Designing a minibinder against ribosomal silencing factor RsfS

The site on the bacterial ribosomal silencing factor RsfS poses a problem of mixed chemistry. Aromatic and aliphatic side chains lie across its strands, helices and loops, with acidic residues scattered among them. A binder has to cover the oily patches without cutting those charges off from water or another polar partner. All structures and binding outcomes here are computational predictions, and none has been measured.

Target sequence: MEKIVFLGNAKFLSDQVKIQKIIKKLMDKKAKDIVIIDLRNFNHITDFFIICTCESSNHRKAVIESLEEEMKNLNISILFSDFNPLSQWNVLDLDDVIVHVFEEEARRFYDIEGLWSDAPQIKISENL

Starting binder sequence: MSYEEKYKRTKKLLEKQLEKAKEAGEVLSGSAESIIRWVKRMLKKLEEAFEEERRRERRRRRR

The predicted pose of the binder on its target:
Amino acid sequence: MEKIVFLGNAKFLSDQVKIQKIIKKLMDKKAKDIVIIDLRNFNHITDFFIICTCESSNHRKAVIESLEEEMKNLNISILFSDFNPLSQWNVLDLDDVIVHVFEEEARRFYDIEGLWSDAPQIKISENL
Amino acid sequence: MSYEEKYKRTKKLLEKQLEKAKEAGEVLSGSAESIIRWVKRMLKKLEEAFEEERRRERRRRRR
Repeated sequence: MEKIVFLGNAKFLSDQVKIQKIIKKLMDKKAKDIVIIDLRNFNHITDFFIICTCESSNHRKAVIESLEEEMKNLNISILFSDFNPLSQWNVLDLDDVIVHVFEEEARRFYDIEGLWSDAPQIKISENL
Repeated sequence: MSYEEKYKRTKKLLEKQLEKAKEAGEVLSGSAESIIRWVKRMLKKLEEAFEEERRRERRRRRR
């Protein structure tokens, strides 16, 4: 499933597979408003943010646990994962890709997309 | 943009994220404790990367 198009140097292509798997899982779990922020030319701490919105704490838990299971099955290191059911924003840090899972209210408050607006952003809009 | 300019910009944005996370307990219903921990980890990672680049620059100049 090639829904994601990035620029074609070799490092970017190897990241593409990881990102495609994450996006597929988010879509399978009905996460909404998926956005990819390309930070490769913007900073030195990570390559991509993937941002999505879930409807509830239970929904965020299901998404994060499914991603954690898939990353472990693929032998991909998880640097930070700290699910708190009372939090409206959870992070799965995979080093070069960081997944941000929000409730809608918190997503609007934190405005990560606005803070990093100088970086290219791709919206995945087909998540009914 | 130079390495130092990227560092300063990223630091400023992460510090802004940290301040928003600290405010979230008063504005949003919910806890921001894990996000605060994660943003602090990102600030530390950024500082370490900057120090490593400075060491590399010193080695290039000393050669």

The binder has 63 residues and meets the target with two helices and the loop between them. In the starting model, its first helix runs from the target's His44 past Trp116 and Leu115 to Phe109. The loop touches the target's Leu86 and Tyr110, and the second helix lays the binder's Trp38 against the target's strands. Each round makes its mutations in the running best and is compared with it.

Round 1. Leucine 13 to arginine in the binder's first helix, together with methionine 42 to phenylalanine in its second, increases predicted affinity. Arg13 rests against the target's Leu115 and Trp116 as the leucine does, and adds a salt bridge to Asp118. Where the methionine touches only the target's Ile45, the phenylalanine also reaches Thr46 and Ile98, so its broad ring plausibly covers this largely nonpolar patch better. A few contacts lapse elsewhere, including the hydrogen bond from the binder's Lys45 to the target's Ile45 backbone. The gain cannot be assigned to either mutation alone, and both are carried forward.

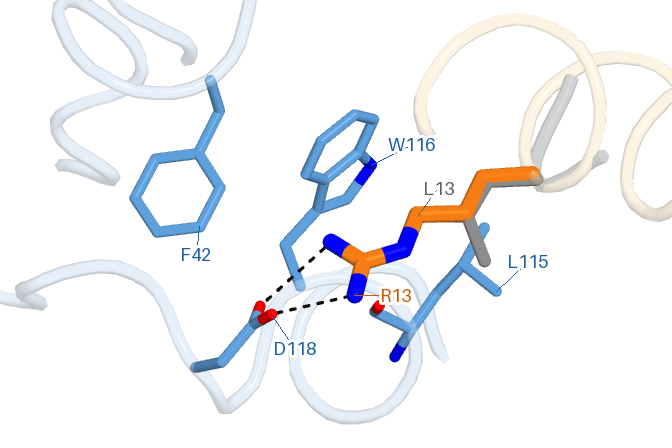
Leucine 13 to arginine, with the old side chain in gray, the new one in orange, and the target's Phe42, Leu115, Trp116 and Asp118 in blue. In every panel, a dashed line is a polar contact in that particular model; the text counts only contacts that most of the models share.

Round 2. With lysine 20 to glutamate, in the first helix, predicted affinity decreases sharply. The lysine lies against the target's Phe109 and Tyr110 and hydrogen bonds to their backbone. The variant yields no reliable model of the complex, so its contacts are unknown. A likely explanation is that glutamate cannot donate hydrogen bonds to backbone carbonyls, and that it brings a negative charge near the target's Asp111. Lys20 stays.

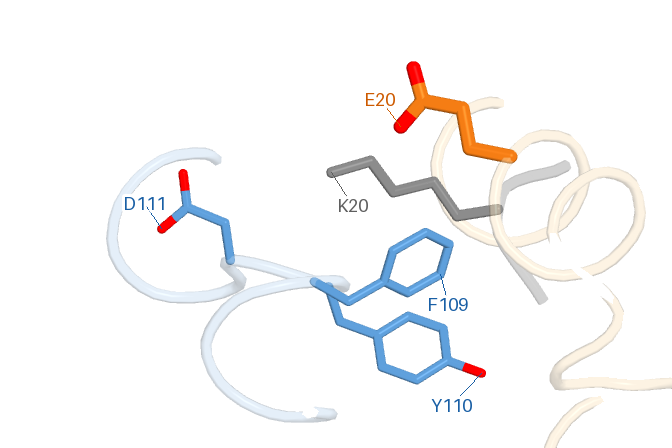
Lysine 20 to glutamate, superimposed on the earlier design's pose, beside the target's Phe109, Tyr110 and Asp111.

Round 3. Leucine 28 to valine in the loop and arginine 37 to aspartate in the second helix together score far below the running best. Again the model cannot place the binder with confidence. In the running best, Leu28 nestles against the target's Glu105, Ala106, Phe109 and Tyr110, while Arg37 touches Phe80 and forms a salt bridge with Asp82. The shorter valine may fail to span its patch, and the aspartate would be expected to repel Asp82. Either could account for the drop, and neither is kept.

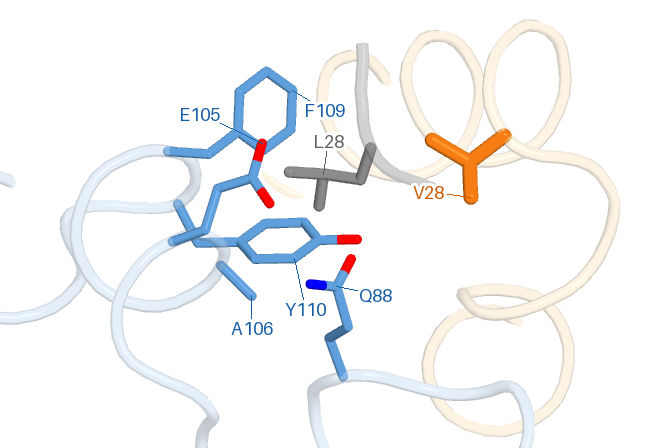
Leucine 28 to valine, overlaid on the earlier design's pose, with the target's Gln88, Glu105, Ala106, Phe109 and Tyr110.

Round 4. A variant combining serine 31 to glutamine in the loop with arginine 41 to histidine in the second helix is much less likely to bind, by the model. The backbone of Ser31 hydrogen bonds to the target's Leu86 and Ser87, whereas Gln31 merely rests against Ser87. His41 gives up the arginine's hydrogen bond to the target's Leu79 backbone and makes one to Asp93. Nearby, the binder's Val27 loses the target's Phe109 and its Leu28 loses Glu105, despite some new contacts elsewhere. This suggests a displaced loop, though the histidine may share the blame. Both mutations are dropped.

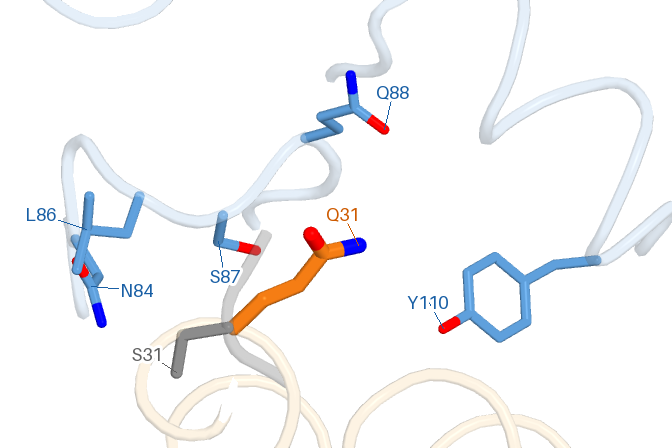
Serine 31 to glutamine, near the target's Asn84, Leu86, Ser87, Gln88 and Tyr110.

Round 5. Serine 29 to glutamine, also in the loop, leaves predicted affinity essentially unchanged. The serine only grazes the target's Gln88, and the glutamine finds no lasting partner. There seems to be little at stake at this position, and the serine remains.

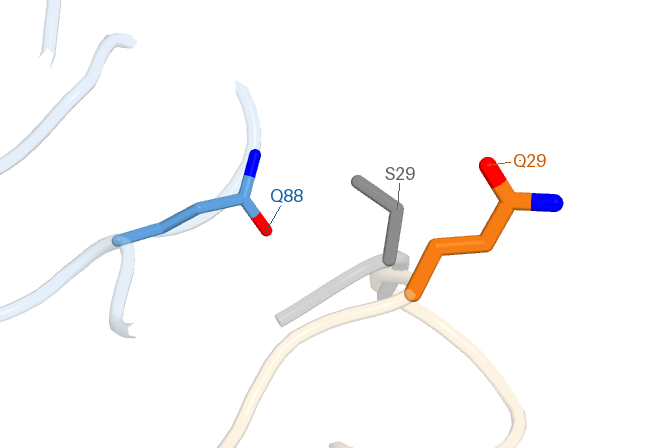
Serine 29 to glutamine, shown with the target's Gln88.

Round 6. Serine 34 to glutamine, early in the second helix, scores level with the running best. The serine hydrogen bonds to the target's Asp82, including its backbone. The longer glutamine still touches Asp82 but bonds instead to Ser87 and the backbone of Trp89, while the binder's Gln17 gains a bond to the target's Tyr110 backbone. This looks like an even exchange of polar partners, and it is not adopted.

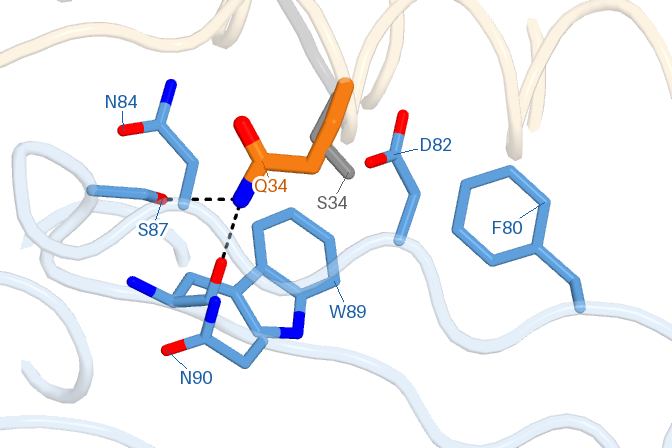
Serine 34 to glutamine, among the target's Phe80, Asp82, Asn84, Ser87, Trp89 and Asn90.

Round 7. Lysine 16 to arginine and lysine 20 to arginine, both in the first helix, make the binder neither more nor less likely to bind, by the model. Position 16 goes from brushing the target's Leu115 to having no consistent contact. Arg20 still lies on the target's Phe109 and Tyr110 and keeps the hydrogen bond to the Phe109 backbone, though not the one to Tyr110. The binder's Arg41 also picks up a salt bridge with the target's Asp93. Set beside the glutamate result, this suggests that position 20 needs a positively charged hydrogen bond donor, and that either basic residue serves. The lysines are retained.

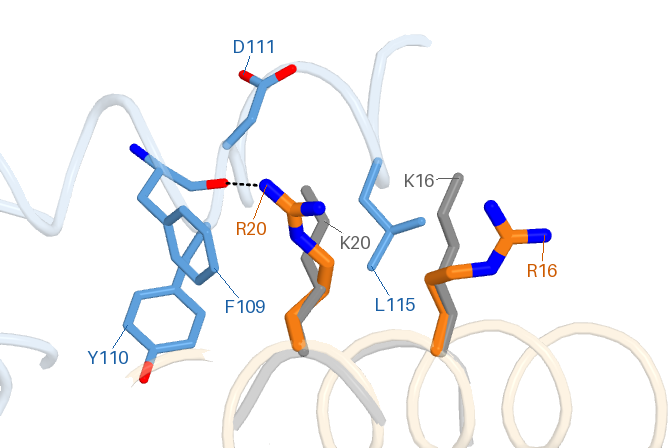
Lysine 16 to arginine and lysine 20 to arginine, with the target's Phe109, Tyr110, Asp111 and Leu115.

Round 8. Predicted affinity increases with glutamine 17 to leucine, in the first helix. In the running best, the glutamine sits among the target's Trp89, Tyr110 and Leu115. Leucine keeps these neighbors and adds Ile112 and Trp116, although the binder's Thr10 loses touch with the target's Trp116. Burying an amide in such a hydrophobic hollow means stripping away its water, so a nonpolar side chain of similar size probably fits at lower cost. Leu17 joins the running best.

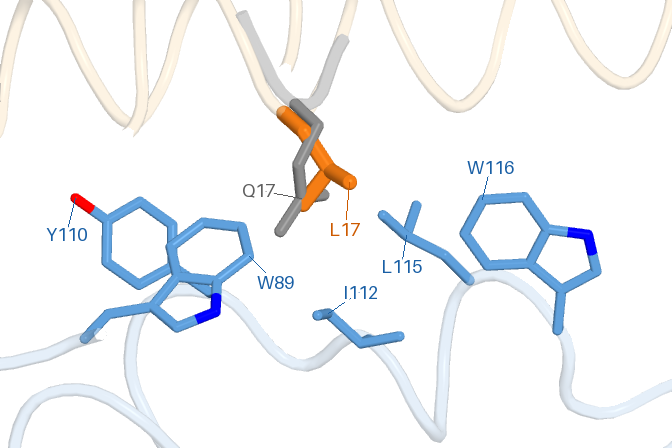
Glutamine 17 to leucine, surrounded by the target's Trp89, Tyr110, Ile112, Leu115 and Trp116.

Round 9. Pairing leucine 28 to tyrosine in the loop with arginine 41 to tyrosine in the second helix causes a large decrease in predicted affinity. Tyr28 holds none of the leucine's contacts with the target's Glu105, Ala106 and Phe109. Tyr41 lies against the target's Phe80 and hydrogen bonds to Asp93, but forfeits the arginine's salt bridge there and its bond to the Leu79 backbone. The binder's Leu17 also slips off the target's Ile112 and Trp116. Poor fit at 28 and lost charge at 41 are both plausible causes, and the pair is discarded.

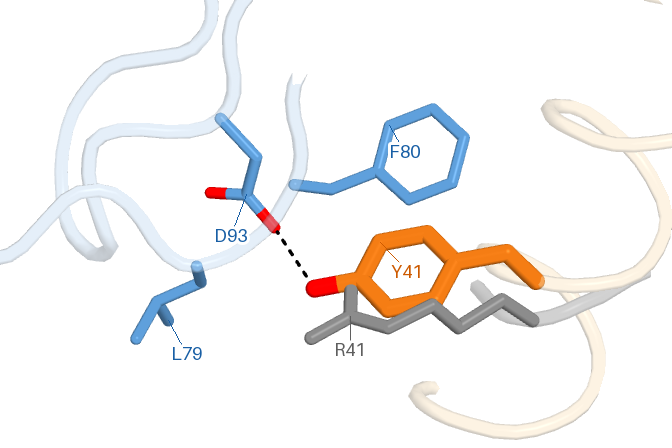
Arginine 41 to tyrosine, beside the target's Leu79, Phe80 and Asp93.

Round 10. Valine 39 to leucine, in the second helix, scores above the running best. Neither side chain makes a persistent contact with the target, so direct contacts do not explain the gain. Elsewhere, the binder's Ala21 now meets the target's Tyr110, and its Ile35 meets Asn90. Leucine generally favors helices more than valine does, and it may steady the binder or adjust how its helices fit together. Leu39 is carried forward.

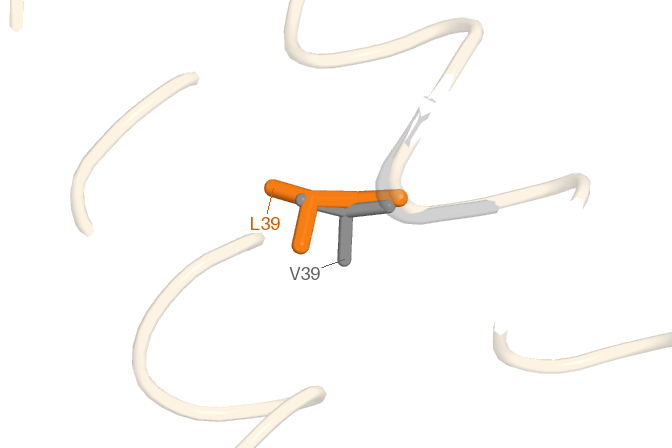
Valine 39 to leucine, with no target residue near enough to draw.

Round 11. Lysine 45 to arginine, in the second helix, has no appreciable effect on predicted affinity. The lysine touches the target's Ile45 and forms a salt bridge with Asp95. The arginine leaves both and pairs with Asp93 instead. Swapping acidic partners seems to bring no net benefit, so the lysine stays.

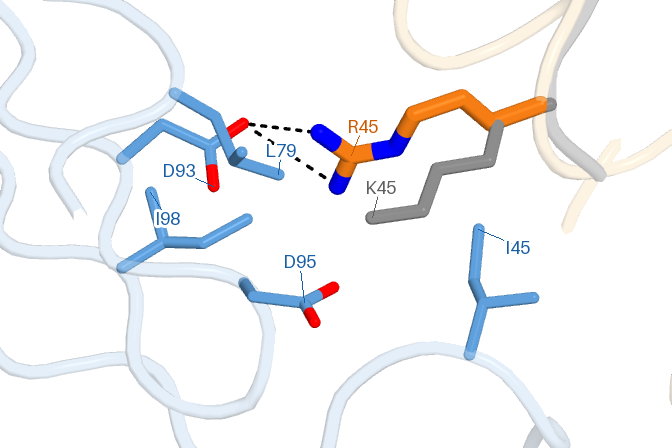
Lysine 45 to arginine, with the target's Ile45, Leu79, Asp93, Asp95 and Ile98.

Round 12. With isoleucine 35 to phenylalanine and phenylalanine 42 to methionine, both in the second helix, the binder is far less likely to bind, by the model. Phe35 keeps the isoleucine's contacts with the target's Trp89 and Val91 but trades Asn90 for Tyr110. Met42, the starting residue, retains the target's Ile45 and loses Thr46 and Ile98. This is consistent with the ring at 42 having helped in round 1, but a bulky ring at 35 could also be sitting badly against the strand. The running best keeps Ile35 and Phe42.

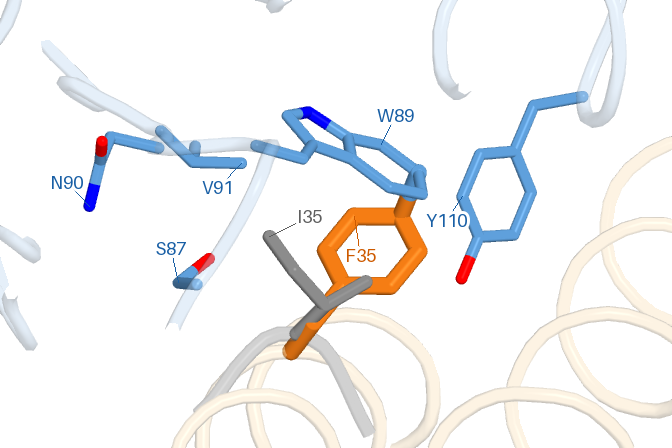
Isoleucine 35 to phenylalanine, near the target's Ser87, Trp89, Asn90, Val91 and Tyr110.

Round 13. Lysine 6 to isoleucine, near the start of the first helix, scores about the same as the running best. Both side chains touch the target's Phe42 and His44, and the isoleucine exchanges Asn41 for Asn43. The binder's Thr10 loses the target's Asn43, while its Tyr3 gains a backbone hydrogen bond to His44. This fairly polar target loop appears to accept either side chain, and the mutation is not taken up.

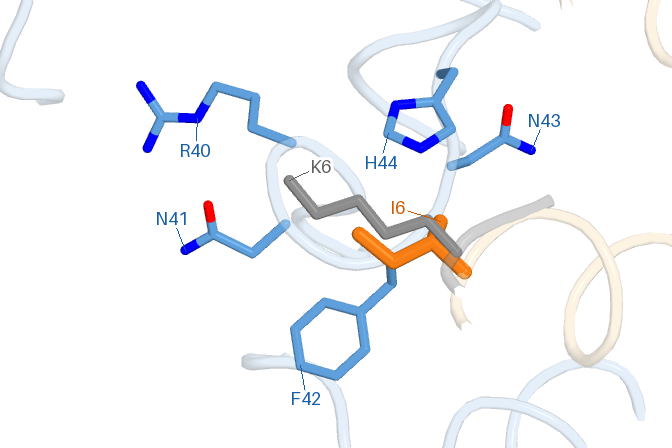
Lysine 6 to isoleucine, alongside the target loop from Arg40 to His44.

Round 14. Predicted affinity holds steady when serine 31 to aspartate, in the loop, is combined with lysine 45 to arginine. Asp31 preserves the backbone hydrogen bond with the target's Leu86, loses the one to Ser87 and gains a bond to Asn84. Arg45 again leaves the target's Ile45, this time forming salt bridges with both Asp93 and Asp95. The added charge pairing brings no evident reward, and neither mutation is kept.

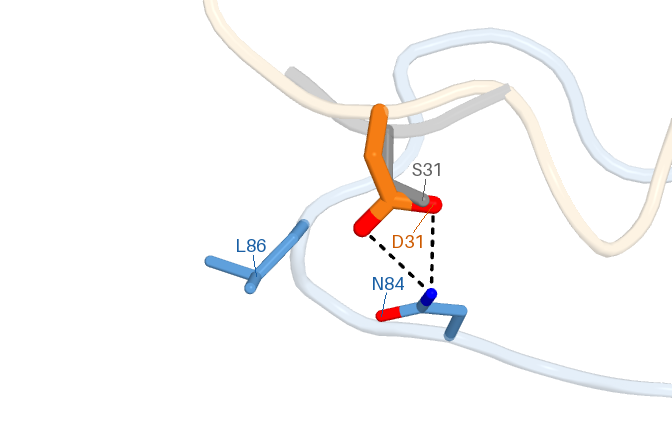
Serine 31 to aspartate, with the target's Asn84 and Leu86.

Round 15. Arginine 13 to isoleucine in the first helix, with serine 29 to asparagine in the loop, is about as likely to bind as the running best, by the model. Ile13 rests on the target's Leu115 and Trp116 without the arginine's salt bridge to Asp118 or its hydrogen bond to the Leu115 backbone. Asn29 loses the serine's faint contacts with the target's Leu86 and Gln88. Unless the mutations offset each other, the salt bridge is dispensable, which points tentatively to the binder's Phe42 as the main contributor in round 1. The running best is unchanged.

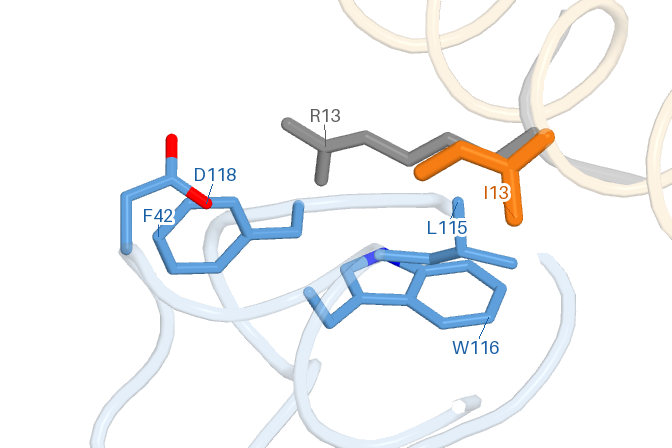
Arginine 13 to isoleucine, beside the target's Phe42, Leu115, Trp116 and Asp118.

Round 16. On its own, serine 31 to aspartate scores on a par with the running best. As in round 14, it bonds to the target's Asn84 and keeps the backbone link to Leu86. The binder's Leu39 also comes into contact with the target's Trp89. Since the glutamine variant of round 4 loses the Leu86 link, preserving it may be why aspartate is tolerated. Ser31 remains.

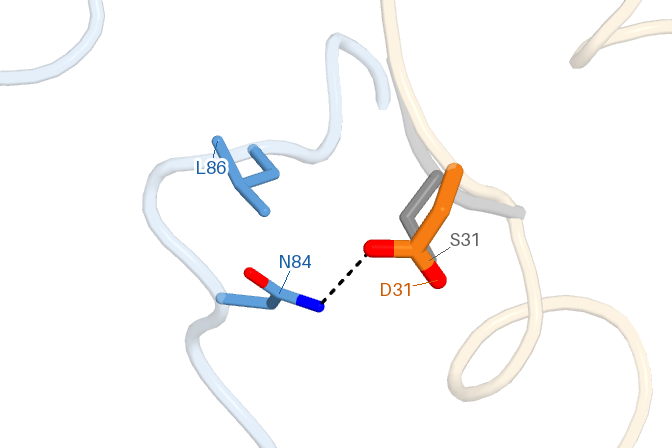
Serine 31 to aspartate as a single mutation, next to the target's Asn84 and Leu86.

Round 17. Phenylalanine 50 to tyrosine, farther along the second helix, makes no real difference to predicted affinity. Neither ring has a stable contact with the target, so the added hydroxyl presumably has nothing there to engage. The phenylalanine stays.

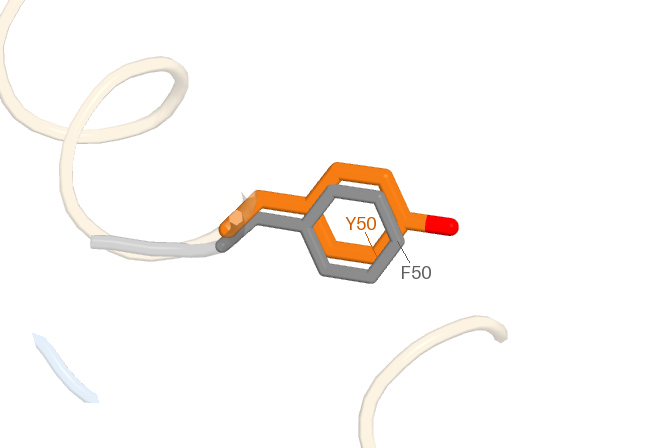
Phenylalanine 50 to tyrosine, with no target residue within drawing range.

The best design overall is the one from round 10, which carries leucine 13 to arginine, glutamine 17 to leucine, valine 39 to leucine and methionine 42 to phenylalanine. It scores far above the starting design, and its interface is predicted with confidence.

Final binder sequence: MSYEEKYKRTKKRLEKLLEKAKEAGEVLSGSAESIIRWLKRFLKKLEEAFEEERRRERRRRRR

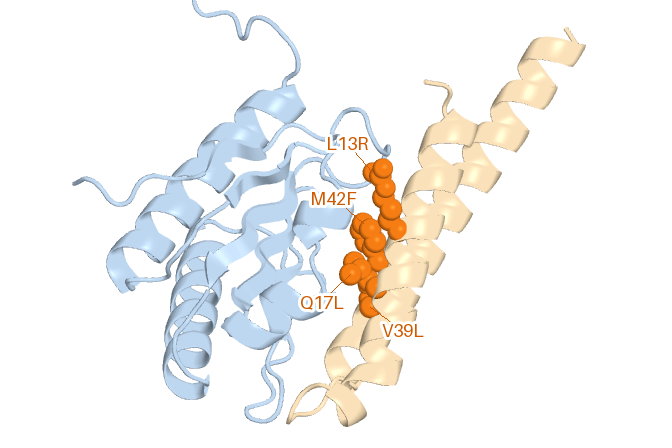
The whole final complex, with the target in pale blue, the binder in pale orange, and side chains that differ from the start as orange spheres.

The predictions favor a binder that covers this target's hydrophobic patches with well-sized nonpolar side chains. The clearest case is leucine at binder position 17, against the target's Tyr110, Ile112, Leu115 and Trp116. Phenylalanine at 42, over the target's Ile45, Thr46 and Ile98, has less direct support, as do the binder's Ile35 on the target's Trp89 and Val91 and its Leu28 on Phe109. Leucine at 39 helps, apparently indirectly. The binder's Trp38 spans the target's Phe80, Val91, Ile98 and His100 and hydrogen bonds to Asp93; it looks central but is never varied.

Around these patches, the predictions favor lysine or arginine at binder position 20, facing the backbone of the target's Phe109 and Tyr110, and a residue at 31 that preserves the backbone bond to Leu86, such as serine or aspartate. They also support keeping Arg37 near the target's Asp82 and Arg41 near Phe80 and Asp93. Binder positions 6, 13, 16, 29, 34, 45 and 50 tolerate the replacements tried, and extra polar contacts do not by themselves raise predicted affinity.

The mutation most clearly to avoid is glutamate at 20. Valine or tyrosine at 28, glutamine at 31, phenylalanine at 35, aspartate at 37, histidine or tyrosine at 41, and a return to methionine at 42 also call for caution. Each appears in a variant with a large predicted loss, though always alongside another mutation, so its own share is uncertain.